Engineer: The target is pyridoxamine 5'-phosphate oxidase from Chitinophagaceae: MLGSLTVSQIDDFLQRHSFGRIGYQINGRIYIIPVTYLFDGTSIIAHSREGEKIRALRNQQEVCFQVDEIMDQRNWLSVLVWGLYEEITDPQQRYYALDRLIRKIYKLDVHQAAEKPMELDVQPDQLLAEGAMNIVYRIRVLEKSGRFQRYEPKPS

The starting design is a 92-residue minibinder: MKTPEEIVQEAVEAIREVLKELGIPASLLGEEQIEKLREAFKKYEEVLREQYEKNPPRLFALFLVMEATHENPNDKNLLEIFNILFDVVSSQ

Structure prediction before any mutation:
């Protein structure tokens, strides 16, 4: 059976997984690279070192993101996300994103998920200095689709 | 088996090493922050002891500071230490 996932099934699928692929382009050439991520219900949260990918995403924020679950060529699920790259630079928002991402990757579920912090009135010279080596970012989901194939052979 | 004080002290030394390497004042990790690390370790001891045994000192320090920051969301020093440790550990 070939089919499409409902929105609820897409969201559940994205939440169950932590590894996908980001697609971006530079001057018409397409790149696809692996990314560890967290889906927070509206965005794909990830981090990266500065480099060619980040420079490209700063120049053109339109991006696709893909996650799959492949048992074999006739039994699989695939989710495709289209969205916009956005960096998370506020230290508290960065902490909130990383806290959730780290807990998922290292399976550190010792308490309820942290509530999203309110934006605080913080003076700039009390924050982490500009120039952190790692970029924390989100892909703000604008469109998403999911497809699947499921094949169950008959006994005879 | 190491005591909680010994484990927390290893994390403190790992943080101090990172701050020194980056030229960041040691005062960022003051006695107030260290006490918060002790309290966080005590509160989540079972899980954090497991992480201490499985991970290098800097990664363990990241997890401990993460729990302390969770318990003390308004401590700007812990927040800064967390972000510094994450950058160092993830650049390895």
């Amino acid at each position: 059976m070939l089919g499409s996932l409902t929105v609820s099934q897409i969201d559940d699928f994205l939440q169950r997984h932590s590894f996908g692929r980001i697609g971006y382009q530079i001057n018409g050439r397409i790149y696809i690279i692996p990314v560890t991520y967290l889906f927070d219900g509206t965005s794909i949260i990830a981090h990266s070192r500065e480099g060619e990918k980040i420079r490209a995403l700063r120049n053109q924020q339109e991006v696709c993101f893909q996650v799959d679950e492949i048992m074999d060529q006739r039994n699989w699920l695939s989710v495709l996300v289209w969205g916009l790259y956005e960096e998370i630079t506020d230290p508290q928002q960065r902490y909130y994103a990383l806290d959730r991402l780290i807990r998922k990757i290292y399976k550190l579920d010792v308490h309820q998920a942290a509530e999203k912090p309110m934006e605080l009135d913080v003076q700039p010279d009390q924050l982490l200095a500009e120039g952190a080596m790692n970029i924390v970012y989100r892909i703000r989901v604008l469109e998403k689709s999911g497809r699947f194939q499921r094949y169950e052979p008959k006994p005879s | 088996m190491k005591t909680p004080e010994e484990i927390v002290q290893e994390a403190v030394e790992a943080i101090r090493e990172v701050l020194k390497e980056l030229g960041i004042p040691a005062s960022l990790l003051g006695e107030e922050q260290i006490e918060k690390l002790r309290e966080a370790f005590k509160k989540y001891e079972e899980v954090l002891r497991e992480q201490y045994e499985k991970n290098p000192p800097r990664l363990f320090a990241l997890f401990l500071v993460m729990e302390a920051t969770h318990e003390n969301p308004n401590d700007k020093n812990l927040l800064e230490i967390f972000n510094i440790l994450f950058d160092v550990v993830s650049s390895q």

How does it sit?

Analyst: Every structure and outcome here is computed, not measured. Binder helices 3 and 4 lie against the target helix running from R94 to Y106. Helix 2 meets the target loop around V110, while helix 4 also reaches target H47, R49 and N134. This design is our first baseline.

Engineer: Trial 1 makes Y44->F, M66->L, N83->V and F86->Y. On the target, Y44 touches V110 and H111; M66 touches Y95, D99, I102 and R103; N83 hydrogen-bonds to R94; and F86 meets H47, L98 and I102. Is predicted binding lost?

Analyst: Yes, it is predicted to decline. Y86 adds a hydrogen bond to target H47, but V83 only grazes R94 and L66 leaves I102. Those losses may outweigh the gain.

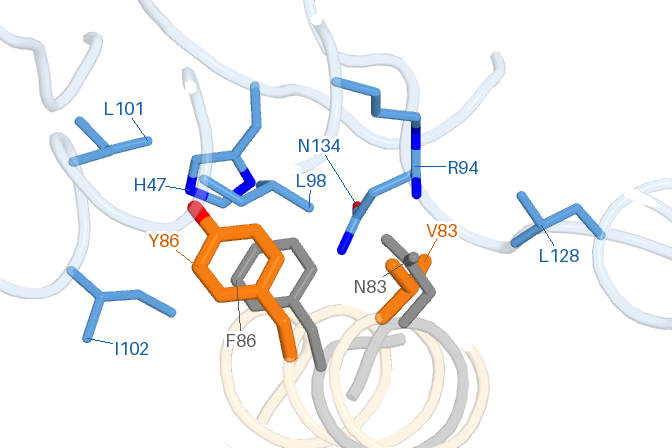
F86->Y and N83->V near target H47 and R94, with old side chains gray, new ones orange and target residues blue. In every panel, a dashed line is a polar contact in that particular model; only those that persist from model to model count as bonds in the text.

Engineer: Trial 2 makes F63->E, H70->D and S90->L. F63 rests on target I102, Y106 and L108, H70 meets Y95 and H111, and S90 hydrogen-bonds to N134. Would you expect a better binder if I order it?

Analyst: No, a far worse one is predicted, with no reliable placement. Putting a charge against that hydrophobic patch is a plausible cause, though no swap is isolated.

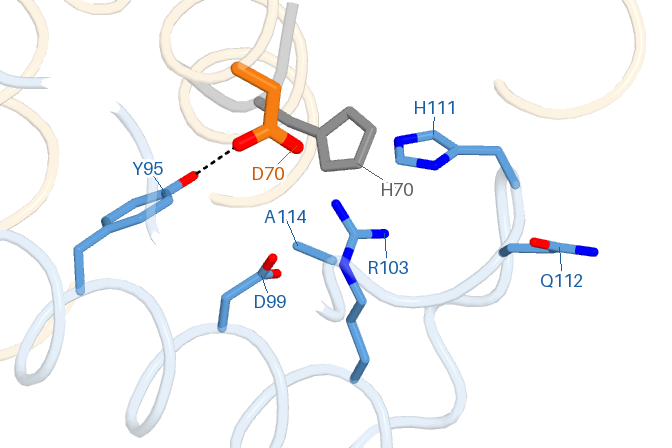
H70->D near target Y95, D99 and H111.

Engineer: Trial 3 tries S90->E alone, replacing the serine bonded to target N134. Does it weaken modelled binding?

Analyst: No, modelled binding looks unaffected, and the swap is not kept. E90 lies against target H47 instead, so the serine's bond seems replaceable.

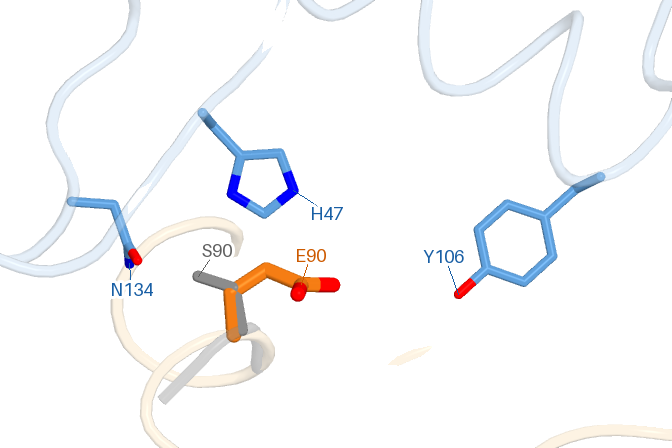
S90->E near target H47, Y106 and N134.

Engineer: Trial 4 combines M66->R, P73->S, F86->W and D87->Y. M66 and F86 share target I102, P73 grazes Q92, and D87 pairs with R94 and hydrogen-bonds to N134. Is it correct that this is predicted to outperform the baseline?

Analyst: No, it is predicted to underperform. The binder shifts, W86 hydrogen-bonds to target H47, and Y87 reaches R49. R66 pairs with target D99 but sits near the positive R103, which loses its salt bridge to binder E67. Repulsion may contribute.

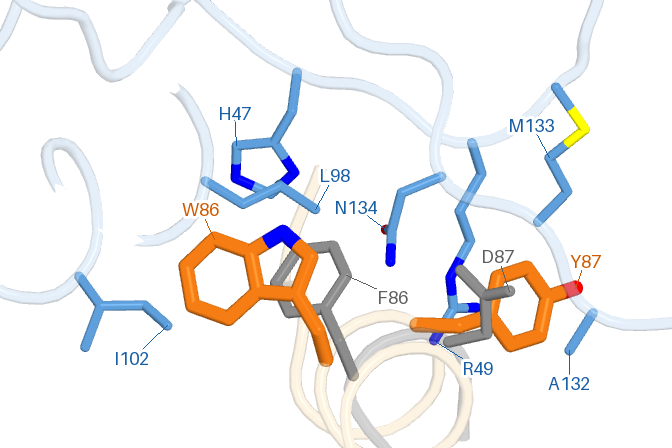
F86->W and D87->Y near target H47, R49 and N134.

Engineer: Trial 5 makes E67->L, E80->V and F82->I. E67 bonds to target R103 and H111, E80 has no regular partner, and F82 covers Y95, L98 and I102. Should I expect weaker or stronger binding?

Analyst: Far weaker, by prediction, and the complex is too uncertain to read. Removing a salt bridge and shrinking a central hydrophobic side chain could both cost.

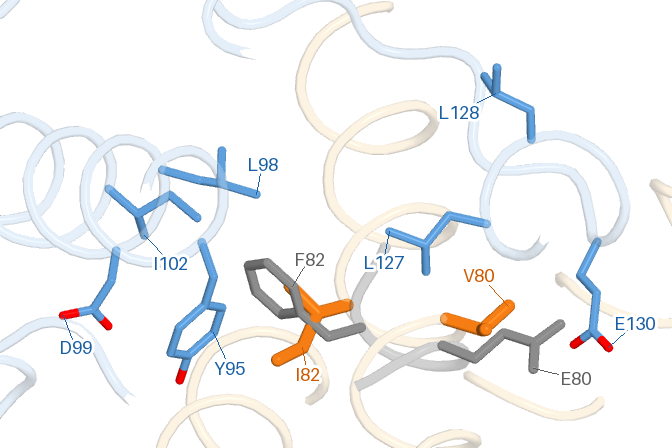
F82->I and E80->V near target Y95, L98, I102 and L128.

Engineer: Trial 6 makes V47->A, M66->E and F82->Y. V47 touches target V110, while M66 and F82 both meet Y95 and I102. Which way does predicted affinity move?

Analyst: Downward, in the prediction. The binder docks differently, with A47 at target Q92, E66 paired with R94, and Y82 bonded to H47. Perhaps the original site suits these more polar side chains poorly, especially an acid beside target D99.

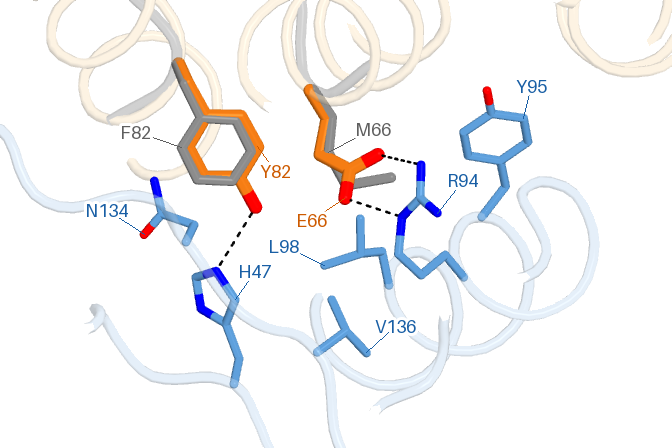
M66->E and F82->Y near target R94 and H47, with the old binder laid onto the new pose.

Engineer: Trial 7 is N83->F. The asparagine hydrogen-bonds to target R94 and touches L128. Is modelled binding lost?

Analyst: No, a gain is predicted, and this becomes the baseline. F83 lies against target R94, Y95 and L98, while binder H70 and L79 pick up target M118 and L120. The ring probably buries enough nonpolar surface to repay the lost hydrogen bond.

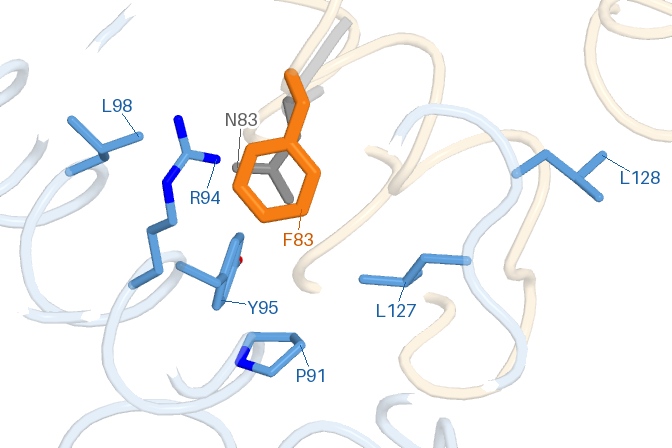
N83->F near target R94, Y95 and L98.

Engineer: Trial 8 is V47->K, replacing the valine on target V110. Would ordering it get me a better predicted binder?

Analyst: No, an equivalent one is expected, so valine stays. K47 finds no lasting partner, suggesting that the valine's contact contributes little.

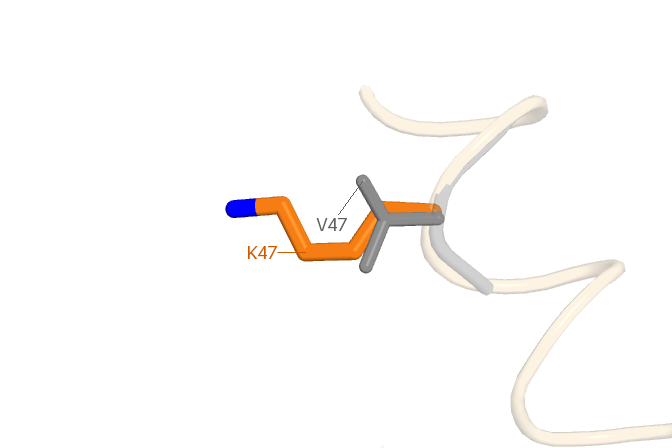
V47->K, with the old binder laid onto the new pose and no target residue close enough to draw.

Engineer: Trial 9 makes N74->L, E80->F, I84->V and D87->Q. N74 touches target D121, E80 grazes L128, I84 meets A129, and D87 hydrogen-bonds to N134. Does this weaken computed binding?

Analyst: Yes, computed binding falls sharply. No dependable arrangement emerges, so the contacts cannot tell us which swap is responsible.

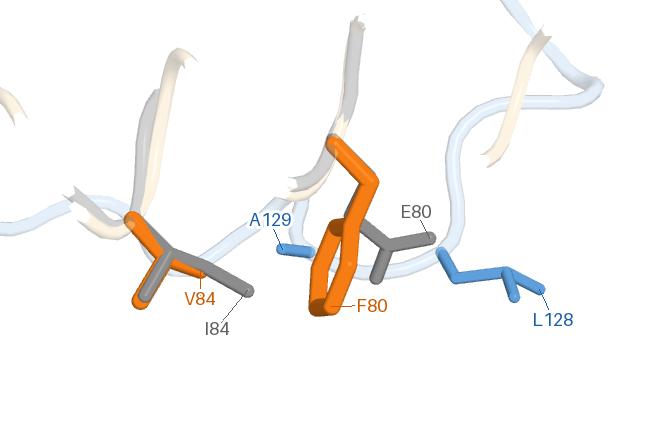
E80->F and I84->V near target L128 and A129, with the variant laid onto the earlier design's pose.

Engineer: Trial 10 is F86->M. The ring touches target H47, L98, I102 and N134. Is it correct to expect this variant to outperform the baseline?

Analyst: No, predicted performance is on par, and F86 stays. Methionine keeps only target L98 and I102, so covering those hydrophobic residues may matter more than having a ring.

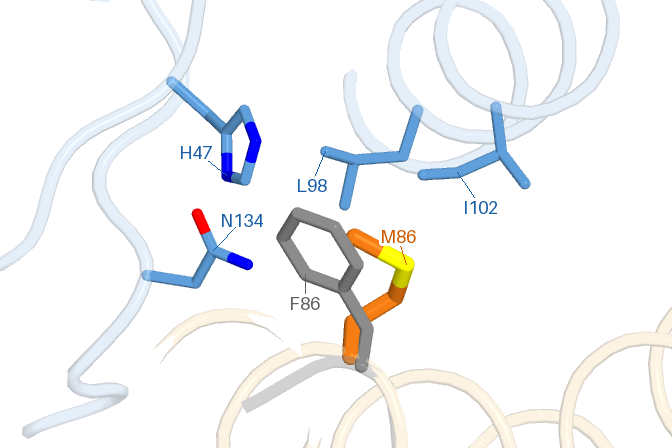
F86->M near target H47, L98, I102 and N134.

Engineer: Trial 11 is V47->S, again at the contact with target V110. Is modelled binding weaker or stronger?

Analyst: Probably neither; the predictions are roughly equal, and the baseline stands. Serine just brushes target D109 and V110, another sign of a tolerant position.

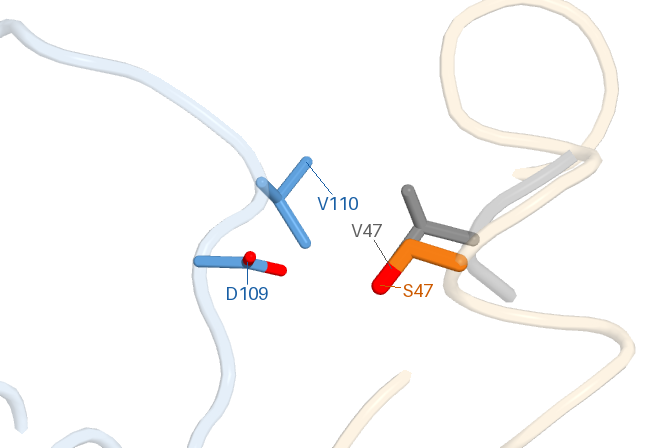
V47->S near target D109 and V110.

Engineer: Trial 12 makes K20->E, T69->I and E80->K. K20 has no stable target contact, T69 rests on target Y95, and E80 skims L128. Where does computed affinity go?

Analyst: Nowhere; the prediction stays put, as does the baseline. I69 keeps target Y95, K80 touches Q126, and F83 loses R94. These changes may be minor or may cancel.

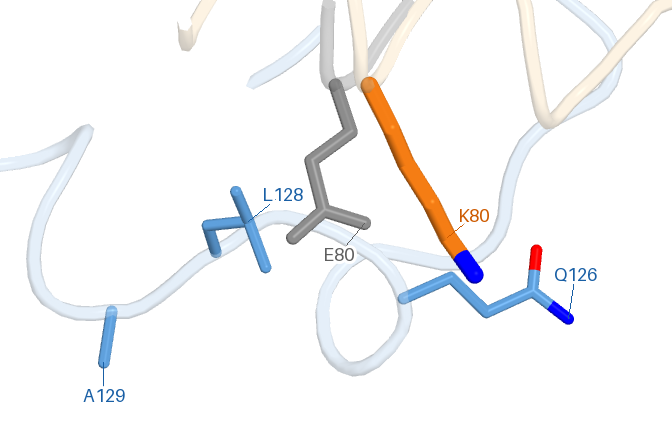
E80->K near target Q126, L128 and A129.

Engineer: Trial 13 combines V47->K, T69->I and D87->F. V47 touches target V110, T69 touches Y95, and D87 meets A132 and hydrogen-bonds to N134. Is predicted binding lost?

Analyst: No, it is predicted to improve, and all three swaps enter the baseline. K47 bonds to the backbone of target D109, I69 stays on Y95, and F87 covers R49, L128 and A132. The first two swaps appear in earlier neutral trials, which makes the new ring a candidate, but the gain could need the combination.

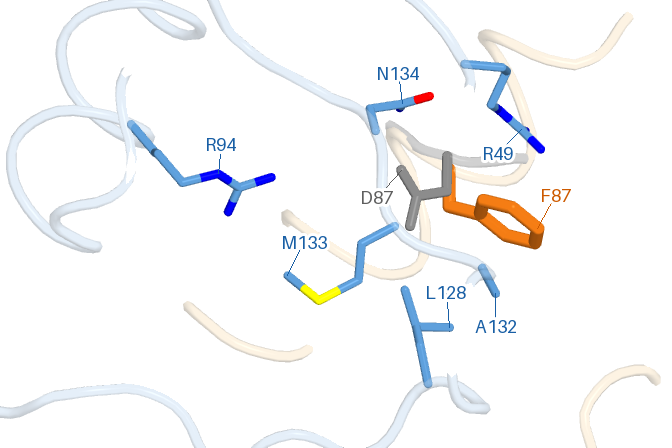
D87->F near target R49, L128 and A132.

Engineer: Trial 14 makes A26->S, Y44->H, H70->N and E80->K. A26 has no regular partner, Y44 and H70 share target H111, and E80 now hydrogen-bonds to the target backbone at D125 and L127. Would I be ordering a better predicted binder?

Analyst: No, a much worse one is predicted, without a trustworthy docking position. Disturbed packing around target H111 may contribute. So may K80, which is tolerated in trial 12 but here replaces a more engaged glutamate.

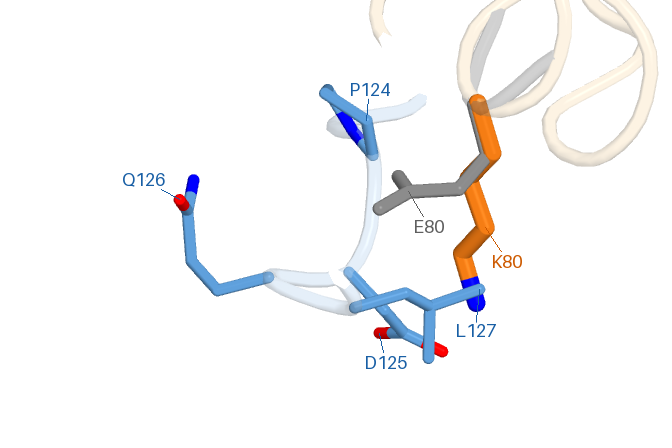
E80->K near target P124, D125 and L127, with the variant laid onto the earlier design's pose.

Engineer: Trial 15 makes F41->Y, E53->G, E80->A and S90->N. F41 and E53 lack steady target contacts, E80 has those backbone bonds and touches target P124, and S90 bonds to N134. Does this weaken modelled binding?

Analyst: No, modelled binding strengthens, and all four swaps carry forward. A80 keeps target P124, N90 meets H47, and binder N74 gains hydrogen bonds to the target backbone at P117 and E119. The small alanine might let that target loop settle differently, but other contacts are lost and no swap is isolated.

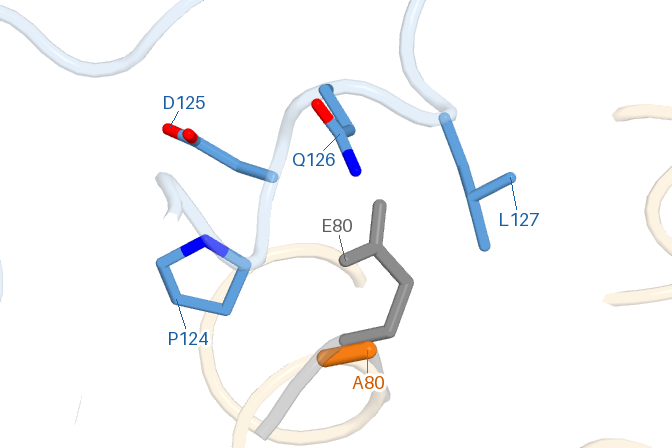
E80->A near target P124, D125, Q126 and L127.

Engineer: Trial 16 makes P73->V, N74->K, I84->Y and F86->W. P73 touches target K116 and M118, N74 bonds to P117 and E119, I84 meets L128, and F86 covers L98 and I102. Is it correct that the prediction puts this above the baseline?

Analyst: No, it is predicted to underperform. The binder shifts, and although Y84 bonds to target E130, K74 lacks the backbone bonds and binder L79 loses target M118 and P124. A looser hold on that loop may explain it.

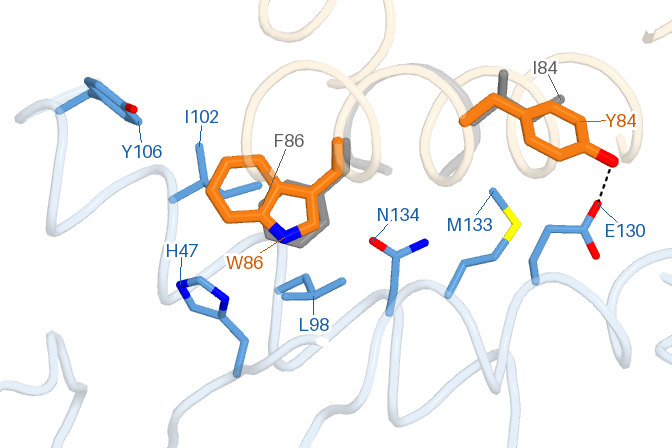
F86->W and I84->Y near target H47, L98, I102 and E130.

Engineer: Trial 17 makes F83->N, F86->L and N90->D. F83 now spans target R94, Y95, L98, P124, D125 and N134. F86 reaches target I102 and shares H47 with N90. Is expected binding weaker or stronger?

Analyst: Weaker, most likely, going by the prediction. N83 keeps only a hydrogen bond to target R94, L86 loses I102, and D90 scarcely meets the target. Reduced packing is a likely reason, consistent with trial 7.

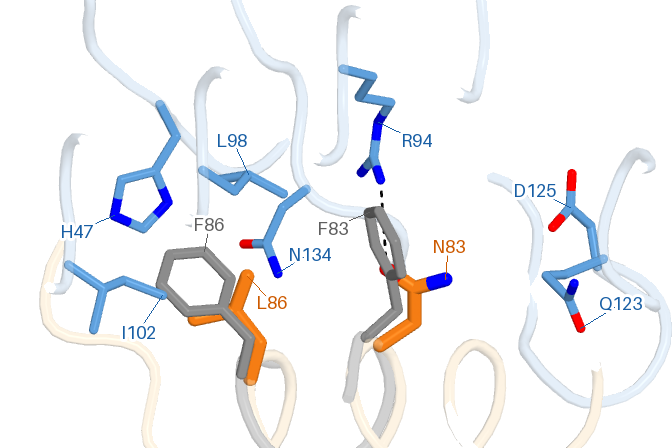
F83->N and F86->L near target R94, L98 and I102.

Engineer: Which design comes out best overall?

Analyst: The one from trial 15, predicted to bind far better than the start. It carries F41->Y, V47->K, E53->G, T69->I, E80->A, N83->F, D87->F and S90->N.

Its sequence is: MKTPEEIVQEAVEAIREVLKELGIPASLLGEEQIEKLREAYKKYEEKLREQYGKNPPRLFALFLVMEAIHENPNDKNLLAIFFILFFVVNSQ

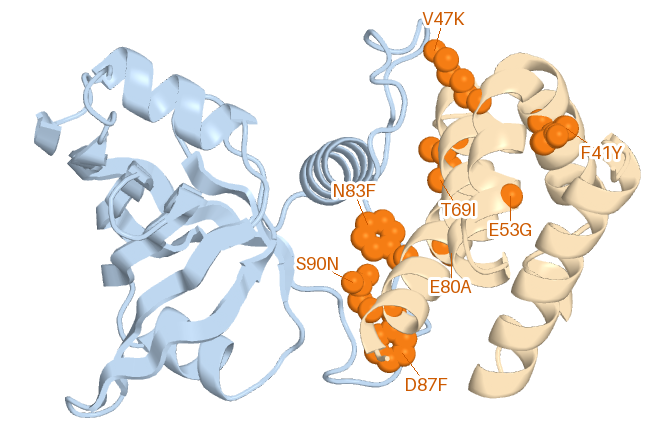
The final complex, with the target pale blue, the binder pale orange and side chains that differ from the start as orange spheres.

Engineer: What does this target want from a binder?

Analyst: The predictions favor broad hydrophobic cover of target Y95, L98, I102 and Y106, supplied by binder F63, M66, F82, F83 and F86. The ring at 83 has the clearest support, while methionine also serves at 86. Binder F87 extends the cover toward target L128 and A132.

Around that core, they favor binder E67 paired with target R103, Y44 and H70 against H111, and N74 bonded to the target loop's backbone, though this evidence comes from combined swaps. Binder positions 47 and 90 accept varied side chains.

The predictions lean against charges at binder positions 63 and 66, tryptophan at 86, and replacing E67, H70 or F82. Each appears only in variants predicted to bind worse, always alongside other swaps.